The target is a putative zinc ribbon domain-containing protein from Butyricicoccus pullicaecorum.

Target sequence: MQPMKFCQSCRLPLVPQVQGTEADGSKSESYCMYCYQNGAFTEELTMEDMITRRAPVFANSNPDMTIQEAFDLLHELLPKLERWKTIG

Starting nanobody, numbered sequentially along the chain: QVQLQESGGGLVQAGGSLRLSCAASGSPVSENAMTWYRQAPGKQREWVATMYSSGRTSYASSVEGRFTLSRDNAKNTVYLQMNSLKPEDTAVYYCNLLDRTYDYWGQGTQVTVSS

Structure prediction before any mutation:
């Protein structure tokens, strides 16, 4: 089975139905539509704000995982993503 | 091209122990979060345990105190030591490597705990 790709801003599974758009209207290979439209991020926020937003959703899709555990895992994952890796 | 191969599953009596292995190739286990999930028939997949790249570990409450993660970086392998097994632990166990772009999953290994 092919591995699942992920949004390089919020780590949402990047399936075709949720791909964002580049400035020329083409589908983004890197970002979802909630994070990226028309070649630009839809929202300015910190990586910490993104993690805080995403942790409850991540925990909800993983039974027996608490929000704190989801938060810790996202702290491992998000700094590696293209949007956040240069901020350190 | 990351590949993961689980092994070590089997049939064991309640109270017994098993050690699962997840051998990785194509990416170092020391640089990635490595997780175990399990799925019993008719149930949602559930998170079991995570080893972070730092070596820190966390466990689902249902297994804490009974399961222990470890790793051998030279063999690029993560281990799940499962003690005091219960029939409720019966499931297919999956190893997962969380890369920045992709999740990589093994094929799973069956664990069956008889009463």
């Amino acid at each position: 089975m092919q591995p699942m790709k992920f949004c390089q801003s919020c780590r949402l599974p990047l399936v075709p139905q949720v791909q964002g758009t580049e400035a020329d209207g083409s589908k983004s290979e890197s970002y979802c539509m909630y994070c990226y439209q028309n070649g630009a991020f839809t929202e300015e926020l910190t990586m910490e704000d993104m993690i805080t937003r995403r942790a409850p959703v991540f925990a909800n899709s993983n039974p027996d995982m608490t929000i704190q555990e989801a938060f810790d895992l996202l702290h491992e994952l998000l700094p590696k993503l293209e949007r956040w890796k240069t901020i350190g | 091209q990351v590949q993961l191969q689980e092994s070590g599953g089997g049939l064991v009596q309640a109270g017994g122990s098993l050690r699962l292995s997840c051998a990785a190739s194509g990416s170092p286990v020391s640089e990635n979060a490595m997780t175990w999930y399990r799925q019993a028939p008719g149930k949602q997949r559930e998170w079991v345990a995570t080893m972070y790249s730092s070596g820190r570990t966390s466990y689902a409450s249902s297994v804490e105190g009974r399961f222990t993660l470890s790793r051998d970086n030279a063999k690029n392998t993560v281990y799940l030591q499962m003690n005091s097994l219960k029939p409720e632990d019966t499931a297919v166990y999956y190893c997962n490597l969380l890369d920045r772009t992709y999740d990589y999953w093994g094929q799973g290994t069956q664990v069956t705990v008889s009463s």

All structures and outcomes below are computed predictions, untested by experiment.

## Mutant 1: T101R

The CDR3 swap T101R leaves predicted binding essentially unchanged. Both residues form a backbone hydrogen bond with the backbone of target F6. Arginine adds a salt bridge to target E82, without apparent benefit. The starting design remains the parent sequence.

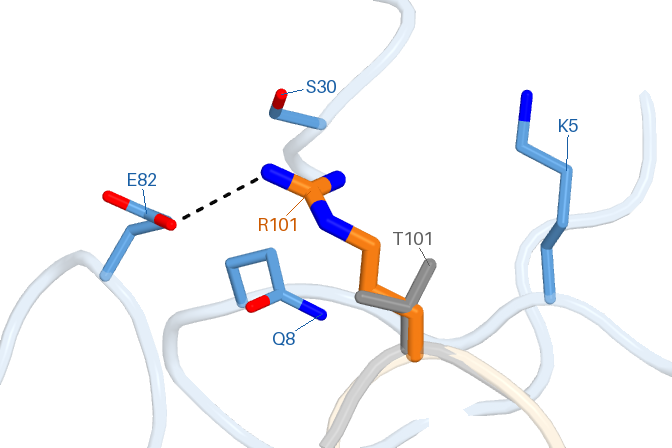
T101R beside target K5, Q8, S30 and E82, with the old side chain gray, the new one orange and target residues blue. Only one of the repeated predictions is pictured each time, with dashes for its possible hydrogen bonds; a bond that most other predictions lack is treated as absent in the text.

## Mutant 2: Y52P, T101L

Y52P in CDR2 and T101L in CDR3 together rank lower and are dropped. No reliable binding arrangement emerges, so new contacts cannot be assigned. Binder Y52 lies against target helix residues D72, L73 and E76. Proline may cover that surface poorly or distort the loop, though neither swap is isolated.

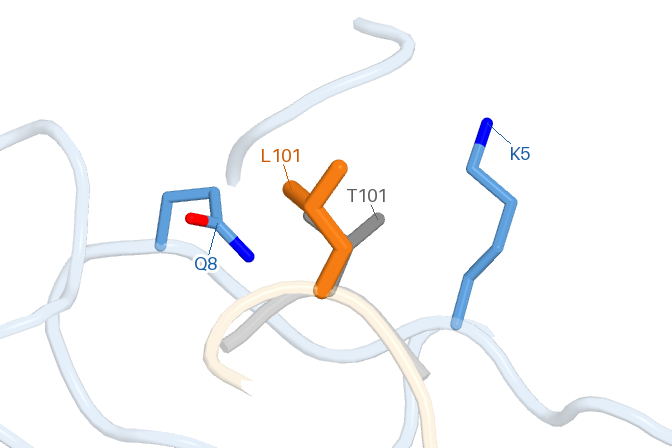
T101L near target K5 and Q8.

## Mutant 3: D99G, T101R

With D99G and T101R in CDR3, predicted binding is improved, and this becomes the parent sequence. Binder G99 keeps the backbone hydrogen bond to target R11, binder R101 rests against target Q8, and binder A33 gains a backbone hydrogen bond to target E76. Since T101R alone is neutral, glycine probably matters, perhaps by letting the loop settle more easily.

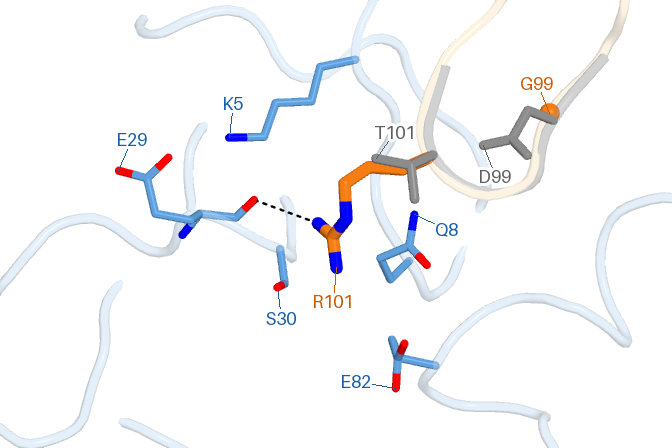
T101R and D99G with target K5, Q8, E29, S30 and E82.

## Mutant 4: R101V

Predicted binding is about the same with R101V in CDR3, so arginine stays. Valine touches target K5 instead of Q8 and preserves the backbone pairing with target F6. Here the main chain seems to matter more than the side chain.

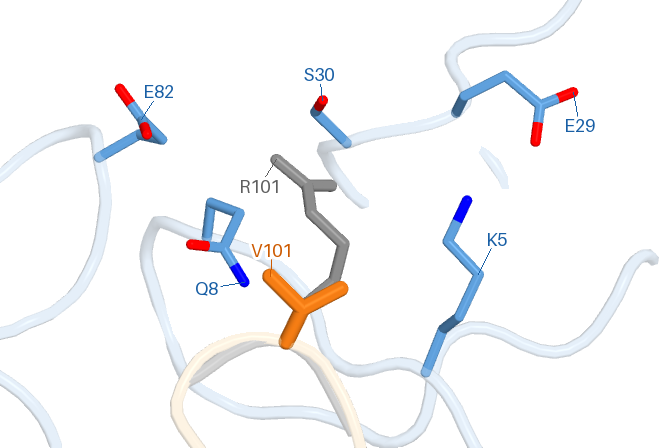
R101V among target K5, Q8, E29, S30 and E82.

## Mutant 5: R56H, Y104M

The combination of R56H in CDR2 and Y104M in CDR3 is predicted to weaken binding and is not kept. Histidine, shorter and mostly uncharged, loses arginine's salt bridge to target D72. Methionine loses tyrosine's contact with target P3. Backbone hydrogen bonds from binder A33 to target E76 and binder D103 to target M4 also disappear, so the cost may be shared.

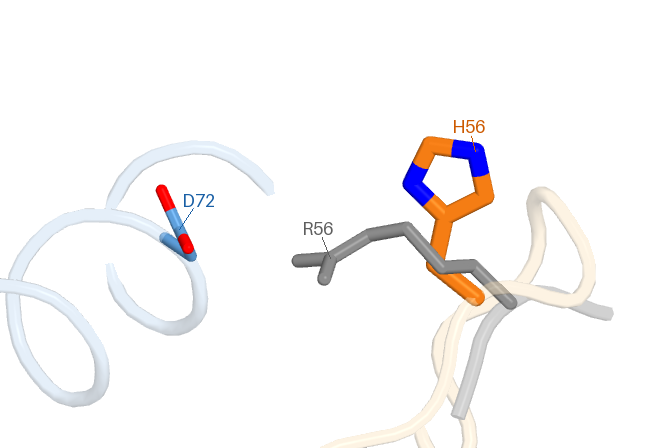
R56H next to target D72.

## Mutant 6: G99F, R100M

A mutant carrying G99F and R100M in CDR3 is predicted to bind worse, and the parent sequence stands. Binder F99 only grazes target R11, where glycine made a backbone hydrogen bond. Binder M100 still meets target K80 but loses the backbone hydrogen bond to Q8 and the salt bridge to E82. The new hydrophobic side chains may displace the loop from these polar partners.

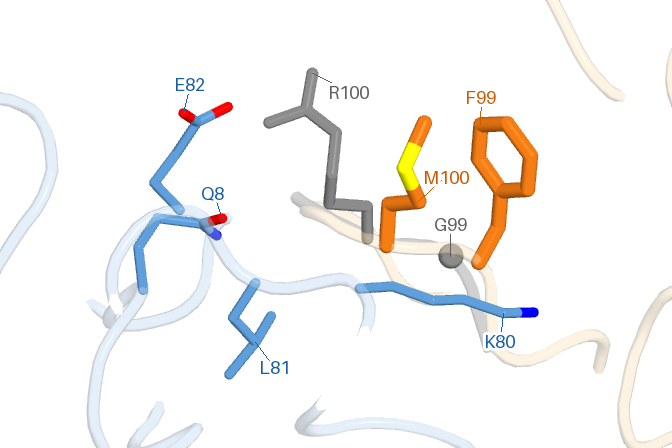
R100M and G99F with target Q8, K80, L81 and E82.

## Mutant 7: S53Y, D103F

S53Y in CDR2 with D103F in CDR3 ranks far lower and is discarded. The model finds no dependable placement for the nanobody. In the parent sequence, S53 hydrogen-bonds to target E76, while D103 pairs with the backbone of target M4, touches F6 and forms a salt bridge with R11. An aromatic ring could crowd either site.

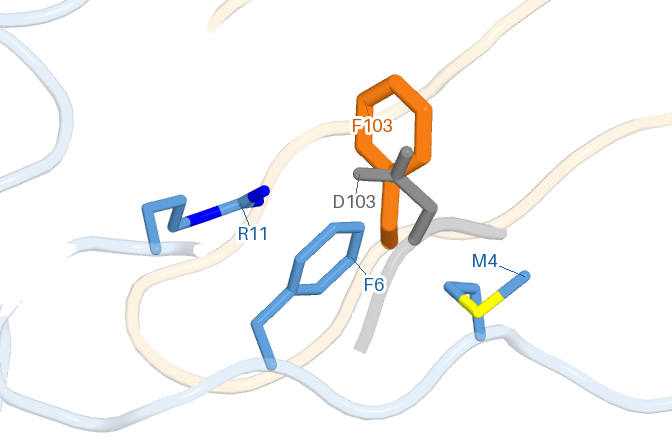
D103F, overlaid on the parent's pose, with target M4, F6 and R11.

## Mutant 8: Y52F, R100S

Together, Y52F in CDR2 and R100S in CDR3 are predicted to strengthen binding, and both enter the parent sequence. Phenylalanine covers target D72, L73 and E76 as tyrosine did, suggesting the hydroxyl is dispensable. Serine gives up the salt bridge to target E82 but retains the Q8 backbone hydrogen bond and K80 contact. Removing positive charge near target K80 may help, but the contacts do not clearly explain the gain.

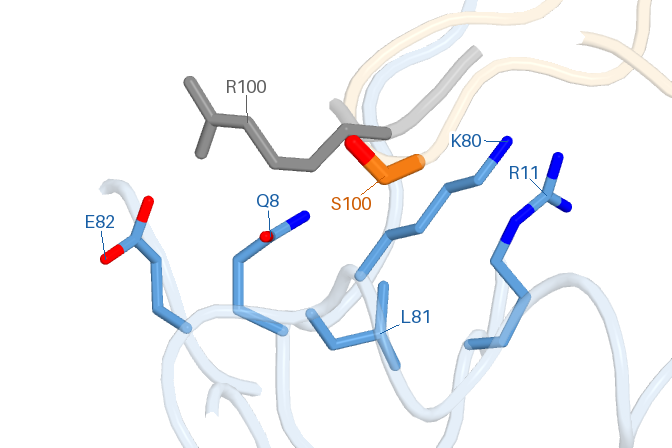
R100S near target Q8, R11, K80, L81 and E82.

## Mutant 9: S53Y, S58D, R101M, D103K

S53Y and S58D in CDR2, with R101M and D103K in CDR3, sharply reduce predicted binding. No trustworthy complex results, and none is kept. Aspartate replaces a serine hydrogen-bonded to target E69, and lysine replaces the salt-bridge partner of target R11, so both risk repulsion. Methionine cannot reproduce the salt bridge binder R101 now makes with target E82. S53Y recurs from mutant 7, making it suspect without isolating it.

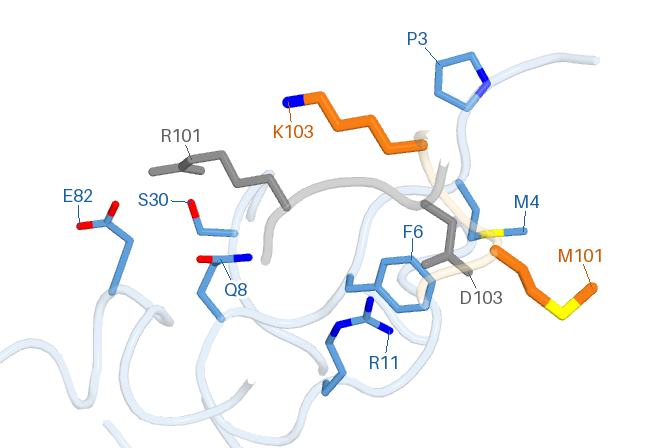
R101M and D103K, overlaid on the parent's pose, with target P3, M4, F6, Q8, R11, S30 and E82.

## Mutant 10: G99Y, S100I

The CDR3 pair G99Y and S100I ranks lower, leaving the parent sequence in place. Tyrosine keeps the backbone hydrogen bond to target R11. Isoleucine still touches target K80 but loses the backbone hydrogen bond to Q8. As in mutant 6, bulky residues at both positions may shift the loop.

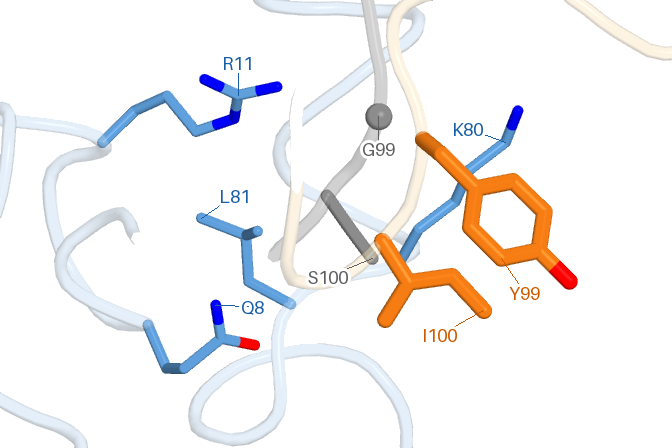
S100I and G99Y with target Q8, R11, K80 and L81.

## Mutant 11: D103S

With D103S in CDR3, the nanobody is predicted to bind far better, and the swap is carried forward. Serine preserves the backbone pairing with target M4 and contact with F6, while losing the R11 salt bridge. Binder Y94 and Y104 gain contact with target M1 and P3, respectively, and binder S61 adds a backbone hydrogen bond to target D64. A small neutral residue may seat the target's N-terminal segment better, without the cost of stripping water from a carboxylate.

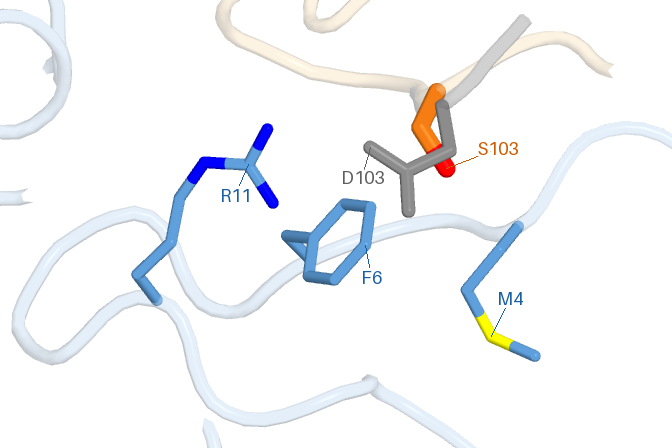
D103S beside target M4, F6 and R11.

## Mutant 12: F52L

F52L in CDR2 ranks about level with the parent sequence, which is retained. Leucine keeps contact with target L73 and E76 but no longer reaches D72. A sizeable hydrophobic side chain appears sufficient on this helix face, even without a ring.

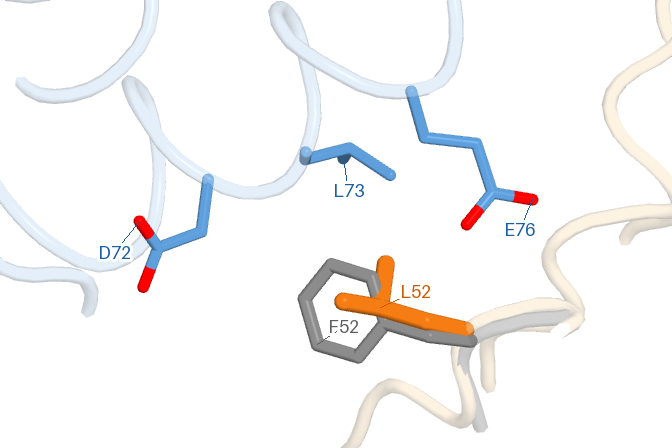
F52L against target D72, L73 and E76.

## Mutant 13: S100R, R101S

Predicted binding is greatly reduced by S100R with R101S in CDR3, and neither is adopted. Binder R100 forms a salt bridge with target E82 but approaches the like-charged K85, and its backbone hydrogen bond moves from Q8 to R11. Binder S101 keeps only the F6 backbone pairing, losing target Q8, S30 and E82. Binder S61 and S62 also lose hydrogen bonds to target D64, suggesting a wider shift.

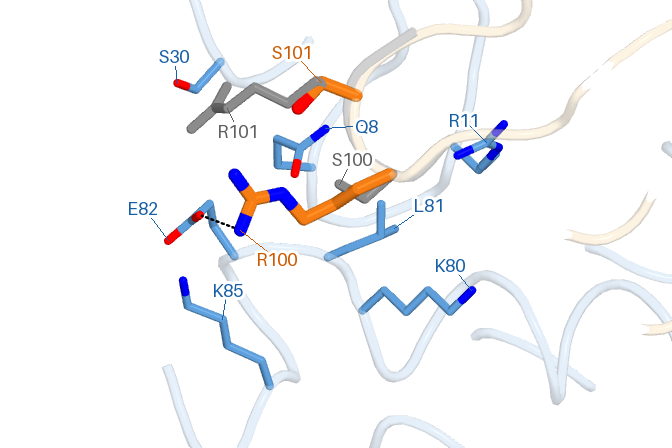
S100R and R101S among target Q8, R11, S30, K80, L81, E82 and K85.

## Mutant 14: S53T, S58N, Y59I, L98Q

S53T, S58N and Y59I in CDR2, plus L98Q in CDR3, are predicted to strengthen binding, giving a new parent sequence. Threonine keeps the hydrogen bonds to target E76 and adds packing. Asparagine touches target E69 and hydrogen-bonds to D72, where serine had no persistent contact. Binder position 59 remains peripheral. Glutamine trades contact with target L73 for a hydrogen bond to R11, while staying against L77. Better polar matching plausibly helps, though no single swap can be credited.

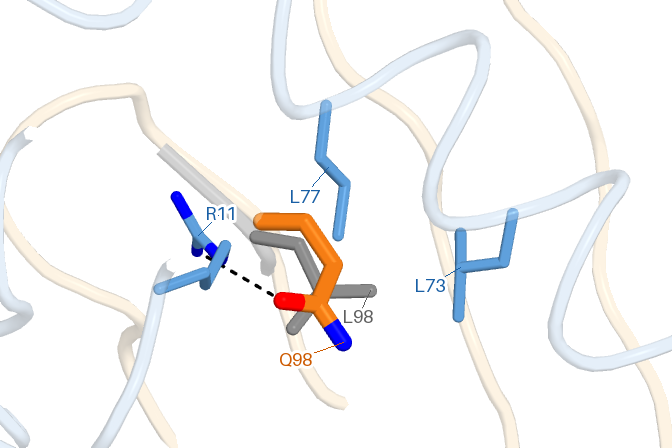
L98Q with target R11, L73 and L77.

## Mutant 15: A33P, I59Y, Q98M, G99T

A33P in CDR1, I59Y in CDR2, and Q98M and G99T in CDR3 together rank far lower and are set aside. Proline extends alanine's contact with target E76 to L73 and L77, and methionine also reaches L73 but loses the hydrogen bond to R11. Binder positions 59 and 99 keep their contacts. The added packing evidently does not compensate, perhaps because proline and threonine constrain their loops.

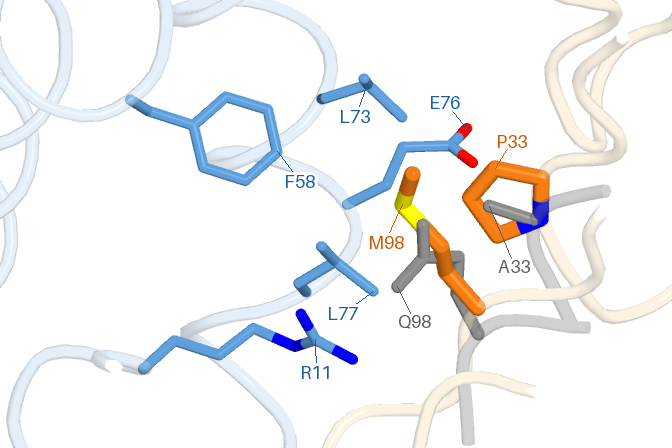
Q98M and A33P near target R11, F58, L73, E76 and L77.

## Mutant 16: Y102D

The CDR3 swap Y102D is predicted to weaken binding and is not retained. Tyrosine spans target P3, M4 and K5, whereas aspartate reaches only P3 and forms no salt bridge with K5. Binder S100 also loses its backbone hydrogen bond to target Q8. Broad coverage seems more useful here than negative charge.

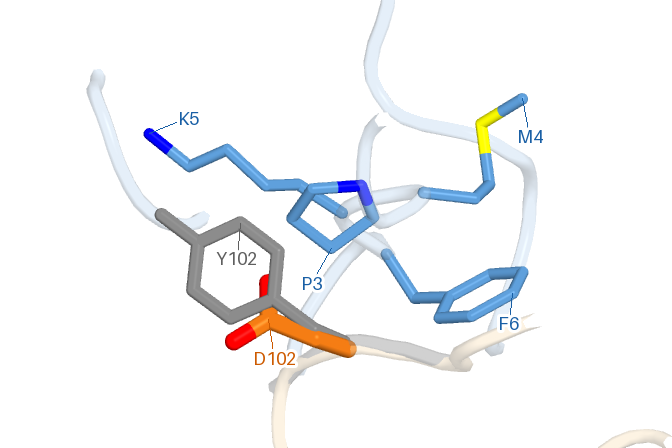
Y102D beside target P3, M4, K5 and F6.

## What the predictions favor

The best design is mutant 14, predicted to bind far better than the start. It carries Y52F, S53T, S58N, Y59I, L98Q, D99G, R100S, T101R and D103S.

Final sequence: QVQLQESGGGLVQAGGSLRLSCAASGSPVSENAMTWYRQAPGKQREWVATMFTSGRTNIASSVEGRFTLSRDNAKNTVYLQMNSLKPEDTAVYYCNLQGSRYSYWGQGTQVTVSS

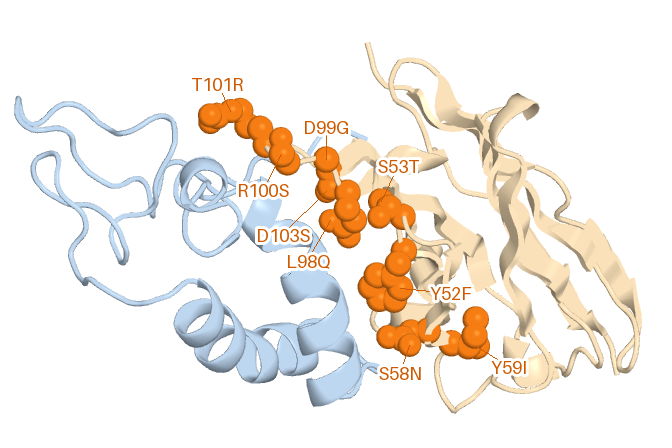
The final complex, with the target pale blue, the binder pale orange and side chains changed from the start as orange spheres.

The predictions favor a CDR3 whose backbone hydrogen-bonds to target M4, F6, Q8 and R11. Preferred binder residues are glutamine at 98, glycine at 99, serine at 100 and 103, and tyrosine at 102, while 101 tolerates varied side chains. Against the target helix, they favor a sizeable hydrophobic residue at binder 52, a small hydroxyl-bearing one at 53 for target E76, and arginine at 56 and asparagine at 58 for target D72. Binder framework residues Y37, W47 and S62, never varied, hold the target's N62–M65 loop.

They disfavor aspartate at binder 102 or 103 and, on evidence from combined swaps, bulk at 53, 99, 100 or 103 and proline at 33 or 52. Salt bridges to target E82 or R11 appear less valuable than a well-seated loop.